The binder covered a patch of Bacillus FtsK, a cell division protein, where charged helical faces meet a partly hydrophobic stretch of loop. The binder was an antibody Fv, with its heavy chain (HC) and light chain (LC) each numbered sequentially; residues without a chain label belong to the target.

Target sequence: MSWARLSDEVASEHYEEAKQFVVTLKVVNVTDLQRKFLIGYVAAAKIMERLEEACIVGRYVHGEGRKVLMNI

Starting design: VH: QVQLVESGGGLVKPGGSLRLSCVSSGFLVKDYIMSWVRQAPGGGLEWVANINPVGGRKYYVDSVKGRFTSSRDNTKNSLFLQLNSLRAEDTGIYYCTRVGVTSYNWGQGTLVTVSS VL: DVVLTQSPLSLPVILGQPASISCRSSQSLDDSNGITLFNWFQQRPGQSPRRLIYKISDRDSGVPERFSGSGSGTDFTLEISRVEAEDVGIYYCMQLLNFPITFGQGTKVEIK

Structure prediction before any mutation:
């Protein structure tokens, strides 16, 4: 009975897979998450904020994206 | 609210073993870098070990490599540090910590005393 | 590994007077494309450490305005504008440039 999801719910649903995905990259952008999971910008940005807070990815650097800080 | 509660410390003789536990709440341990930091008598904080959120890769300070083992049980939201072949210089308060950019959380600590 | 060197290691203070603690890093901590966490922790007698300052200068929730942090590159400072009795304890700087996390040696603040 839900035809619309909050961006928080979409972000939470994809977060575990996003963690596994980003550690396969050296640099990640929000668009990489959007394409990988077919999700909107706001949900992808929320995922990225959680990854940064957890020290899995670095801060955004204009023109370079975010460095991935974690190995499996 | 974030909570970290350590237990398992005690008095042991050199060469002995202890198993430290850290029960966590208010967050999922699988999502964060979790670390053990110890404090020697007289002060001084030393990072000892960590376990990463993805894949669970573990790192140790050189002085404990081969003797200490870090682990986590995600279903119990808990961390463990197995202390083997203990030496007098391992004496201290052991803290469980959660690493984050805008937060860095400490437990209350558990005392390990290694003395003959 | 990044080595943090605090000075002084012992800091006797007078109530109501300012106090200053220095932390010097063996490597520049200027953020280049990672997470550069520079924190100050306070440990009161008998308690676990608590964070005062993160990101060099941001006060943690509930930290009085008399505490301030500053610095860049290799040199960082914690200031207490007017020391109060509750400020007694050990203060540590901490960094995360690359793993592992490293701490300064600590500065013991005591009332004269």

At the outset, HC K30 and HC D31 formed salt bridges with E16 and K19, and CDR-H3 hydrogen bonded to E53. HC I33, HC N52, HC P53 and LC F99 surrounded M70, while LC D31 paired with R59. All structures and mutation effects here came from computational prediction rather than measurement. Each variant was built on the working design, the best so far, and compared with it.

With HC G100N and LC D31N/L37F introduced, predicted affinity fell sharply. HC N100 gained a hydrogen bond to E53, but neutral LC N31 gave up the salt bridge and backbone hydrogen bond to R59, and LC F37 lost the leucine's faint touch on C55. The cost could not be assigned to any one mutation.

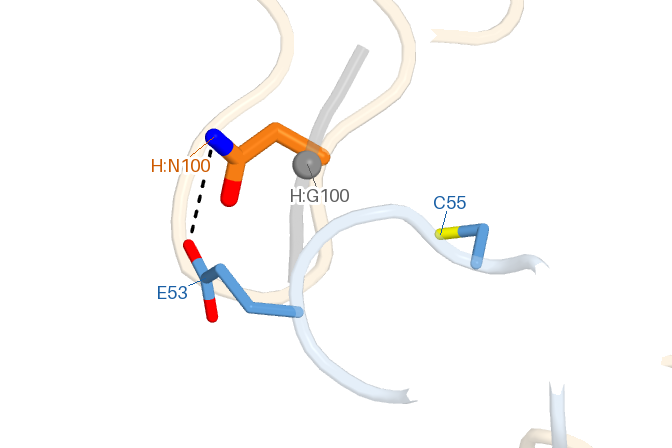
HC G100N beside E53 and C55, with the old side chain in gray, the new one in orange and target residues in blue. The close-ups each come from a single predicted structure, whose polar contacts are dashed; some don't hold up in repeat predictions, and the text doesn't count them.

HC S103F was expected to improve binding, and it became the working design. The serine's backbone hydrogen bond to E53 gave way to phenylalanine packing against that residue, while LC D31 lost its backbone hydrogen bond to R59. A ring can cover the aliphatic stem of a glutamate, which may have helped in this setting.

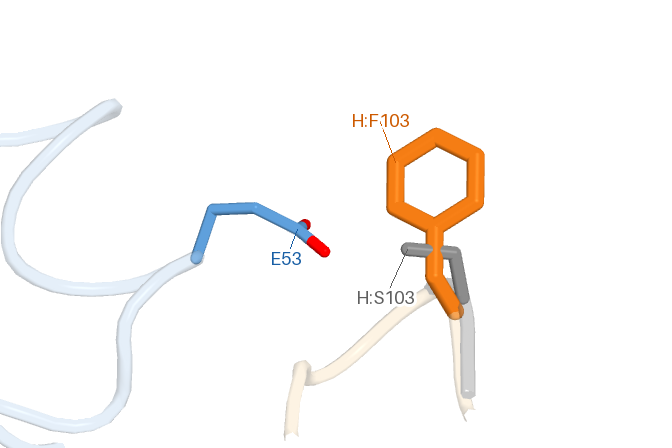
HC S103F beside E53.

Once the binder acquired HC I33L/T102S and LC T36N, the modelled complex was less stable. HC L33 still lay against M70. HC S102 kept the hydrogen bonds to E53 but, lacking threonine's methyl group, no longer packed there. LC N36 only grazed R59, and LC L37 came away from C55. Thinner packing was a plausible cause, despite a new contact between HC V54 and I56.

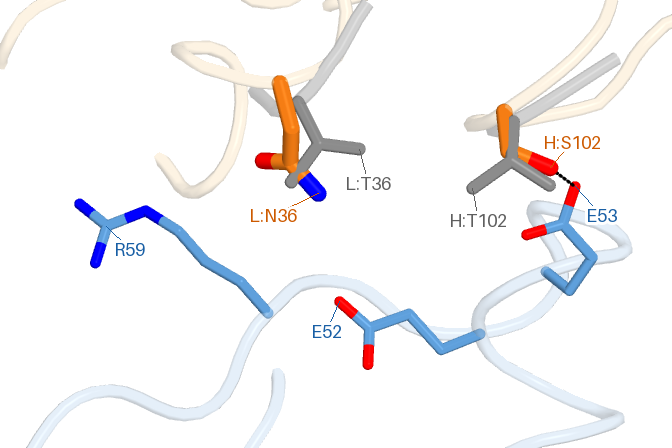
HC T102S and LC T36N with E52, E53 and R59.

The HC N52L variant performed far worse than the working design in the prediction. Leucine packed against M70 as asparagine had, and HC Y59 reached I72, while LC L37 lost C55. Leucine usually suits a methionine neighbour, and these small shifts did not explain so large a drop.

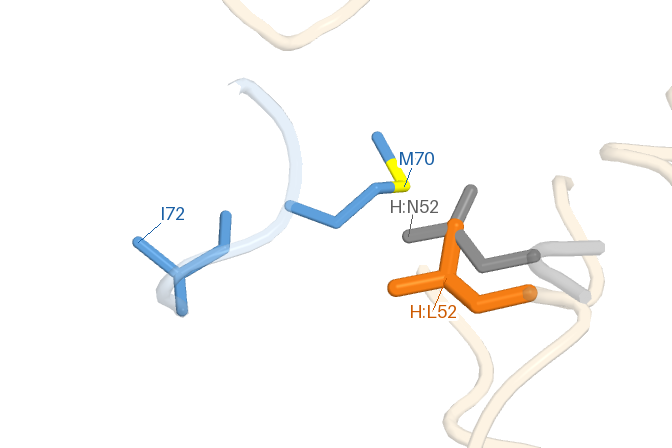
HC N52L with M70 and I72.

With LC T36P introduced, computed affinity held about steady, and the mutation was not kept. Proline gave up the threonine's packing on R59, while neighbouring LC I35 settled against E52 and G58. The loop apparently traded one foothold for another.

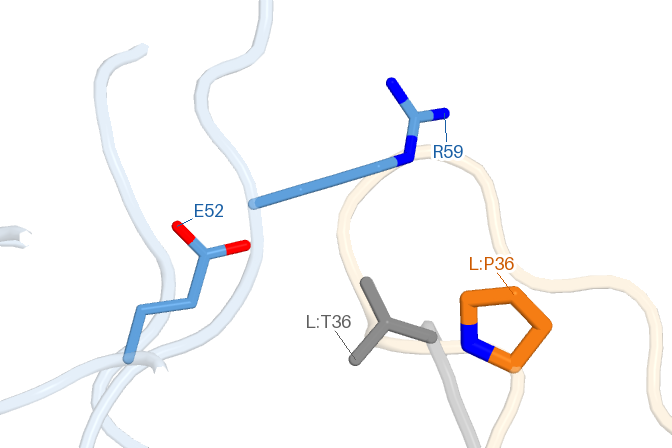
LC T36P with E52 and R59.

HC D31Y was expected to weaken binding greatly. The aspartate had formed salt bridges with K19 and R50, despite sitting close to the like charge of E16. Tyrosine removed that charge and added bulk, and the variant could not be placed reliably on the target.

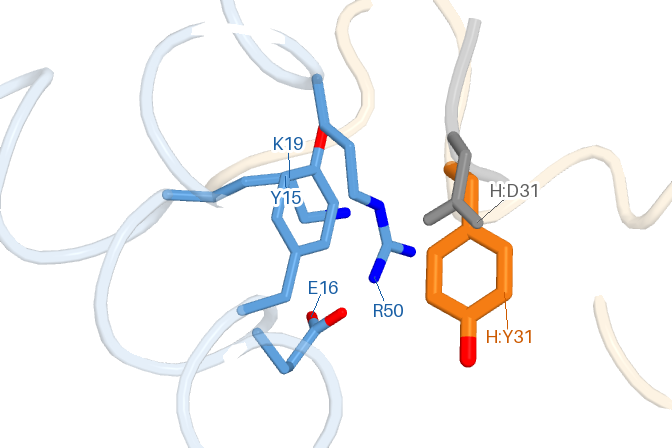
HC D31Y among Y15, E16, K19 and R50.

HC N52Q/R57H made the modelled complex less stable. The longer glutamine still rested on M70, but histidine lost the arginine's slight reach to N71 and I72. HC I33 gained C55, while LC T36 left R59 and LC L37 left C55. Loosened LC packing may have contributed, though neither mutation could be blamed individually.

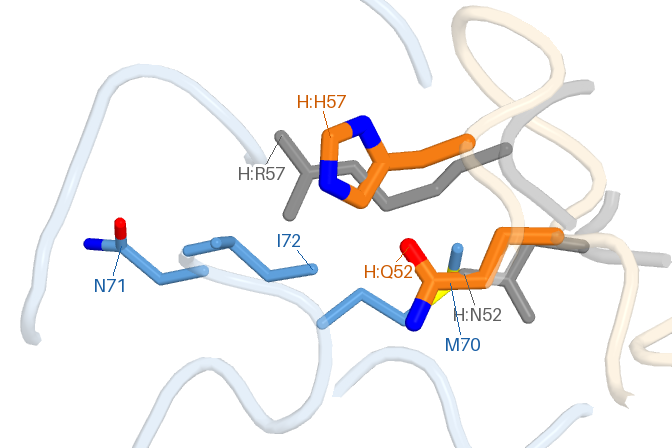
HC N52Q/R57H with M70, N71 and I72.

The HC D31S variant was predicted to perform far worse than the working design. Serine is small and polar but cannot replace the salt bridges to K19 and R50, and again no dependable pose emerged. Since a small and a large neutral residue fared alike, the missing negative charge was the likeliest cause.

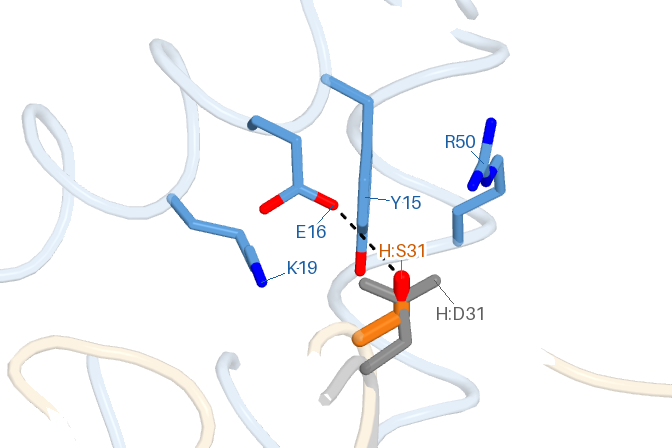
HC D31S among Y15, E16, K19 and R50.

With LC N98K/P100R introduced, predicted affinity rose, and the pair joined the working design. Neither position held a steady contact before or after. Elsewhere, LC F99 gained packing on L69, HC I33 on C55 and HC V54 on I56, while LC T36 left R59. The mutations flank LC F99, so they may have acted indirectly by adjusting CDR-L3.

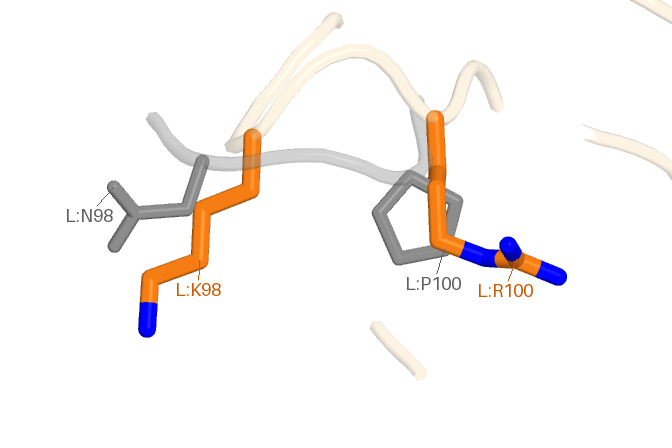
LC N98K/P100R, with no target residue near enough to be drawn.

HC V101D was expected to weaken binding. Aspartate kept the backbone-to-backbone hydrogen bond and packing with E53 and also pressed against E52, placing like charges together. Another backbone hydrogen bond to E53 disappeared, as did the HC I33 contact with C55. Repulsion probably made this acidic stretch a poor home for a carboxylate.

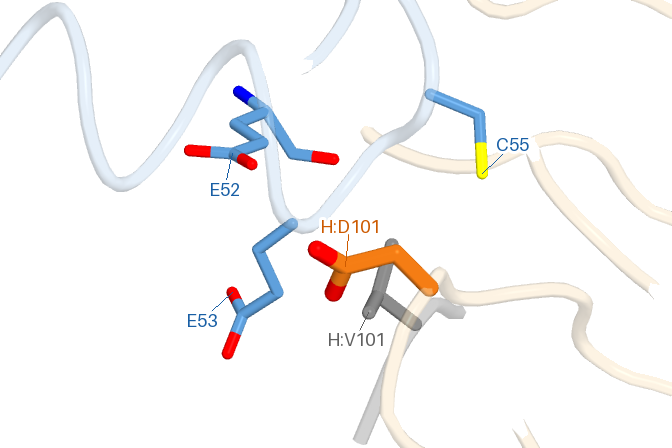
HC V101D with E52, E53 and C55.

When the binder acquired LC L37N, the modelled complex became much less stable. Leucine had only brushed C55, and asparagine made no steady contact. So small a loss hardly explained the result; the leucine may instead have supported the binder's own loops.

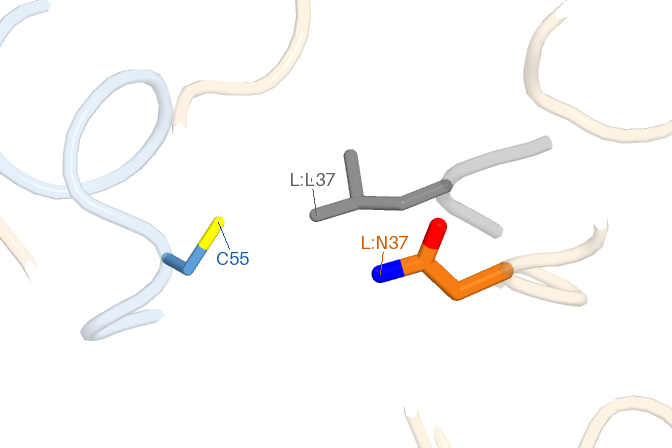
LC L37N near C55.

The variant combining HC K30S/I33L with LC F99G performed worse than the working design in the prediction. HC S30 kept the backbone hydrogen bond to K19 and avoided its like charge, but lost the salt bridge to E16. HC L33 held M70 but not C55, and LC G99 had no side chain to cover L69 and M70. Any of these losses could have mattered.

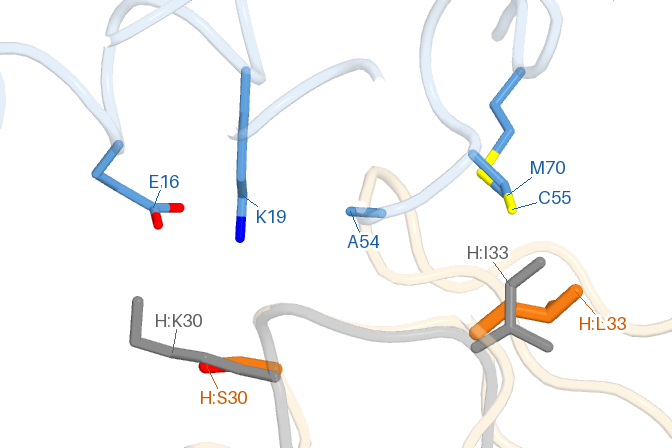
HC K30S/I33L with E16, K19, A54, C55 and M70.

With HC F103S introduced, computed affinity was essentially unchanged, and phenylalanine stayed. The restored serine hydrogen bonded to E53 in place of the ring's packing. Phenylalanine's earlier advantage therefore seemed to depend on context, since the working design now carried LC N98K/P100R.

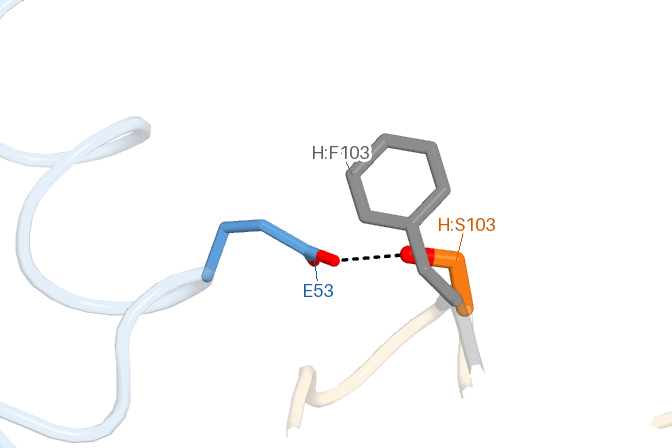
HC F103S beside E53.

HC N52L with LC T36P/L97V was expected to improve binding, and all three were carried forward. HC L52 still packed on M70, and neither LC position held a steady contact before or after. HC R57 now lay against M70 and hydrogen bonded to its backbone, and HC P53 gained a backbone hydrogen bond to K19, although HC V54 left I56. A better seated CDR-H2 may explain the gain. Yet HC N52L alone had fared badly and LC T36P alone had been neutral, both in an earlier working design, so the credit belonged to the combination in this background.

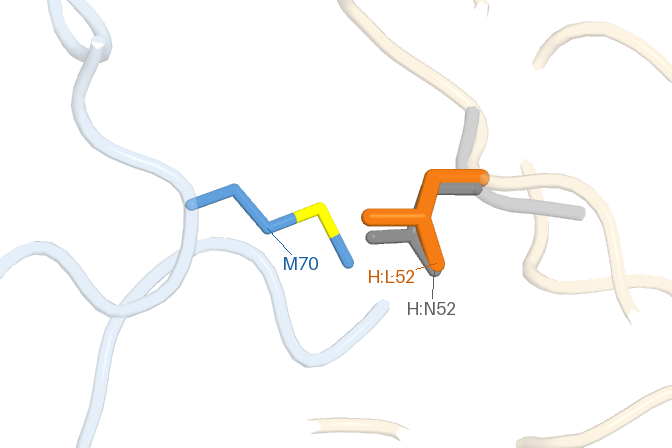
HC N52L beside M70.

With HC Y32D and LC N33E/L37D added, the complex was predicted to be far less stable. HC Y32 had packed on A54, LC N33 had grazed K67, and LC L37 had no steady contact by then. The variant yielded no trustworthy pose, so its contacts could not be read. Acids replacing the tyrosine and leucine may have disrupted packing, but their effects were not separable.

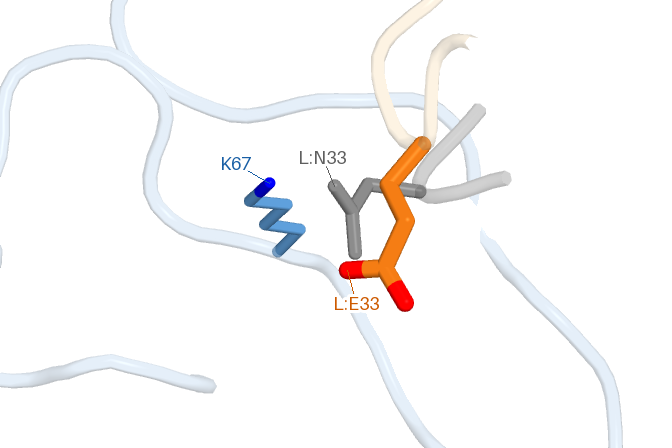
LC N33E near K67, with the variant laid onto the working design's pose.

The best design overall carried HC N52L/S103F and LC T36P/L97V/N98K/P100R. Its predicted binding was far better than that of the start, with a confidently modelled interface.

Final design: VH: QVQLVESGGGLVKPGGSLRLSCVSSGFLVKDYIMSWVRQAPGGGLEWVANILPVGGRKYYVDSVKGRFTSSRDNTKNSLFLQLNSLRAEDTGIYYCTRVGVTFYNWGQGTLVTVSS VL: DVVLTQSPLSLPVILGQPASISCRSSQSLDDSNGIPLFNWFQQRPGQSPRRLIYKISDRDSGVPERFSGSGSGTDFTLEISRVEAEDVGIYYCMQLVKFRITFGQGTKVEIK

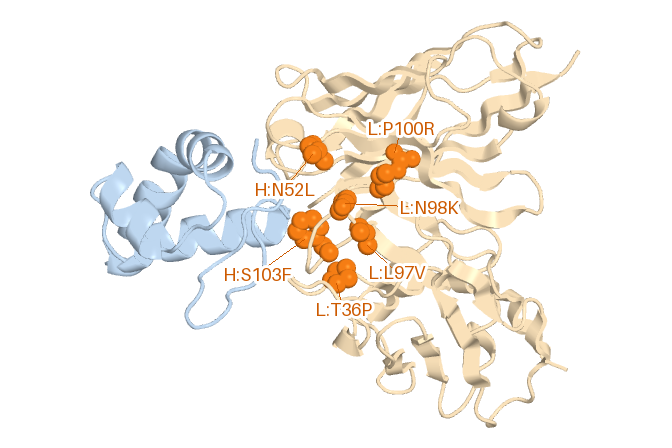
The whole final complex, with the target pale blue, the binder pale orange and side chains that differ from the start as orange spheres.

For this target, the predictions favored an acid at HC 31, between K19 and R50, most clearly of all. Beside it, the best design kept a lysine at HC 30 for E16 and an aromatic at HC 32 against A54, though neither was tested alone. Around M70 it placed nonpolar side chains, HC I33, HC L52, HC P53, HC V54 and LC F99, with HC R57 reaching the target's backbone. Leucine at HC 52 was favored only alongside LC changes. At E53, the predictions favored uncharged CDR-H3 residues that pack and hydrogen bond, namely HC V101 and HC T102, with either phenylalanine or serine at HC 103 once LC N98K/P100R was present.

The predictions argued against neutralizing HC 31, putting an acid at HC 101 near E52, or replacing LC L37 with a polar residue. Every variant that altered that leucine fared far worse, although it made little contact with the target.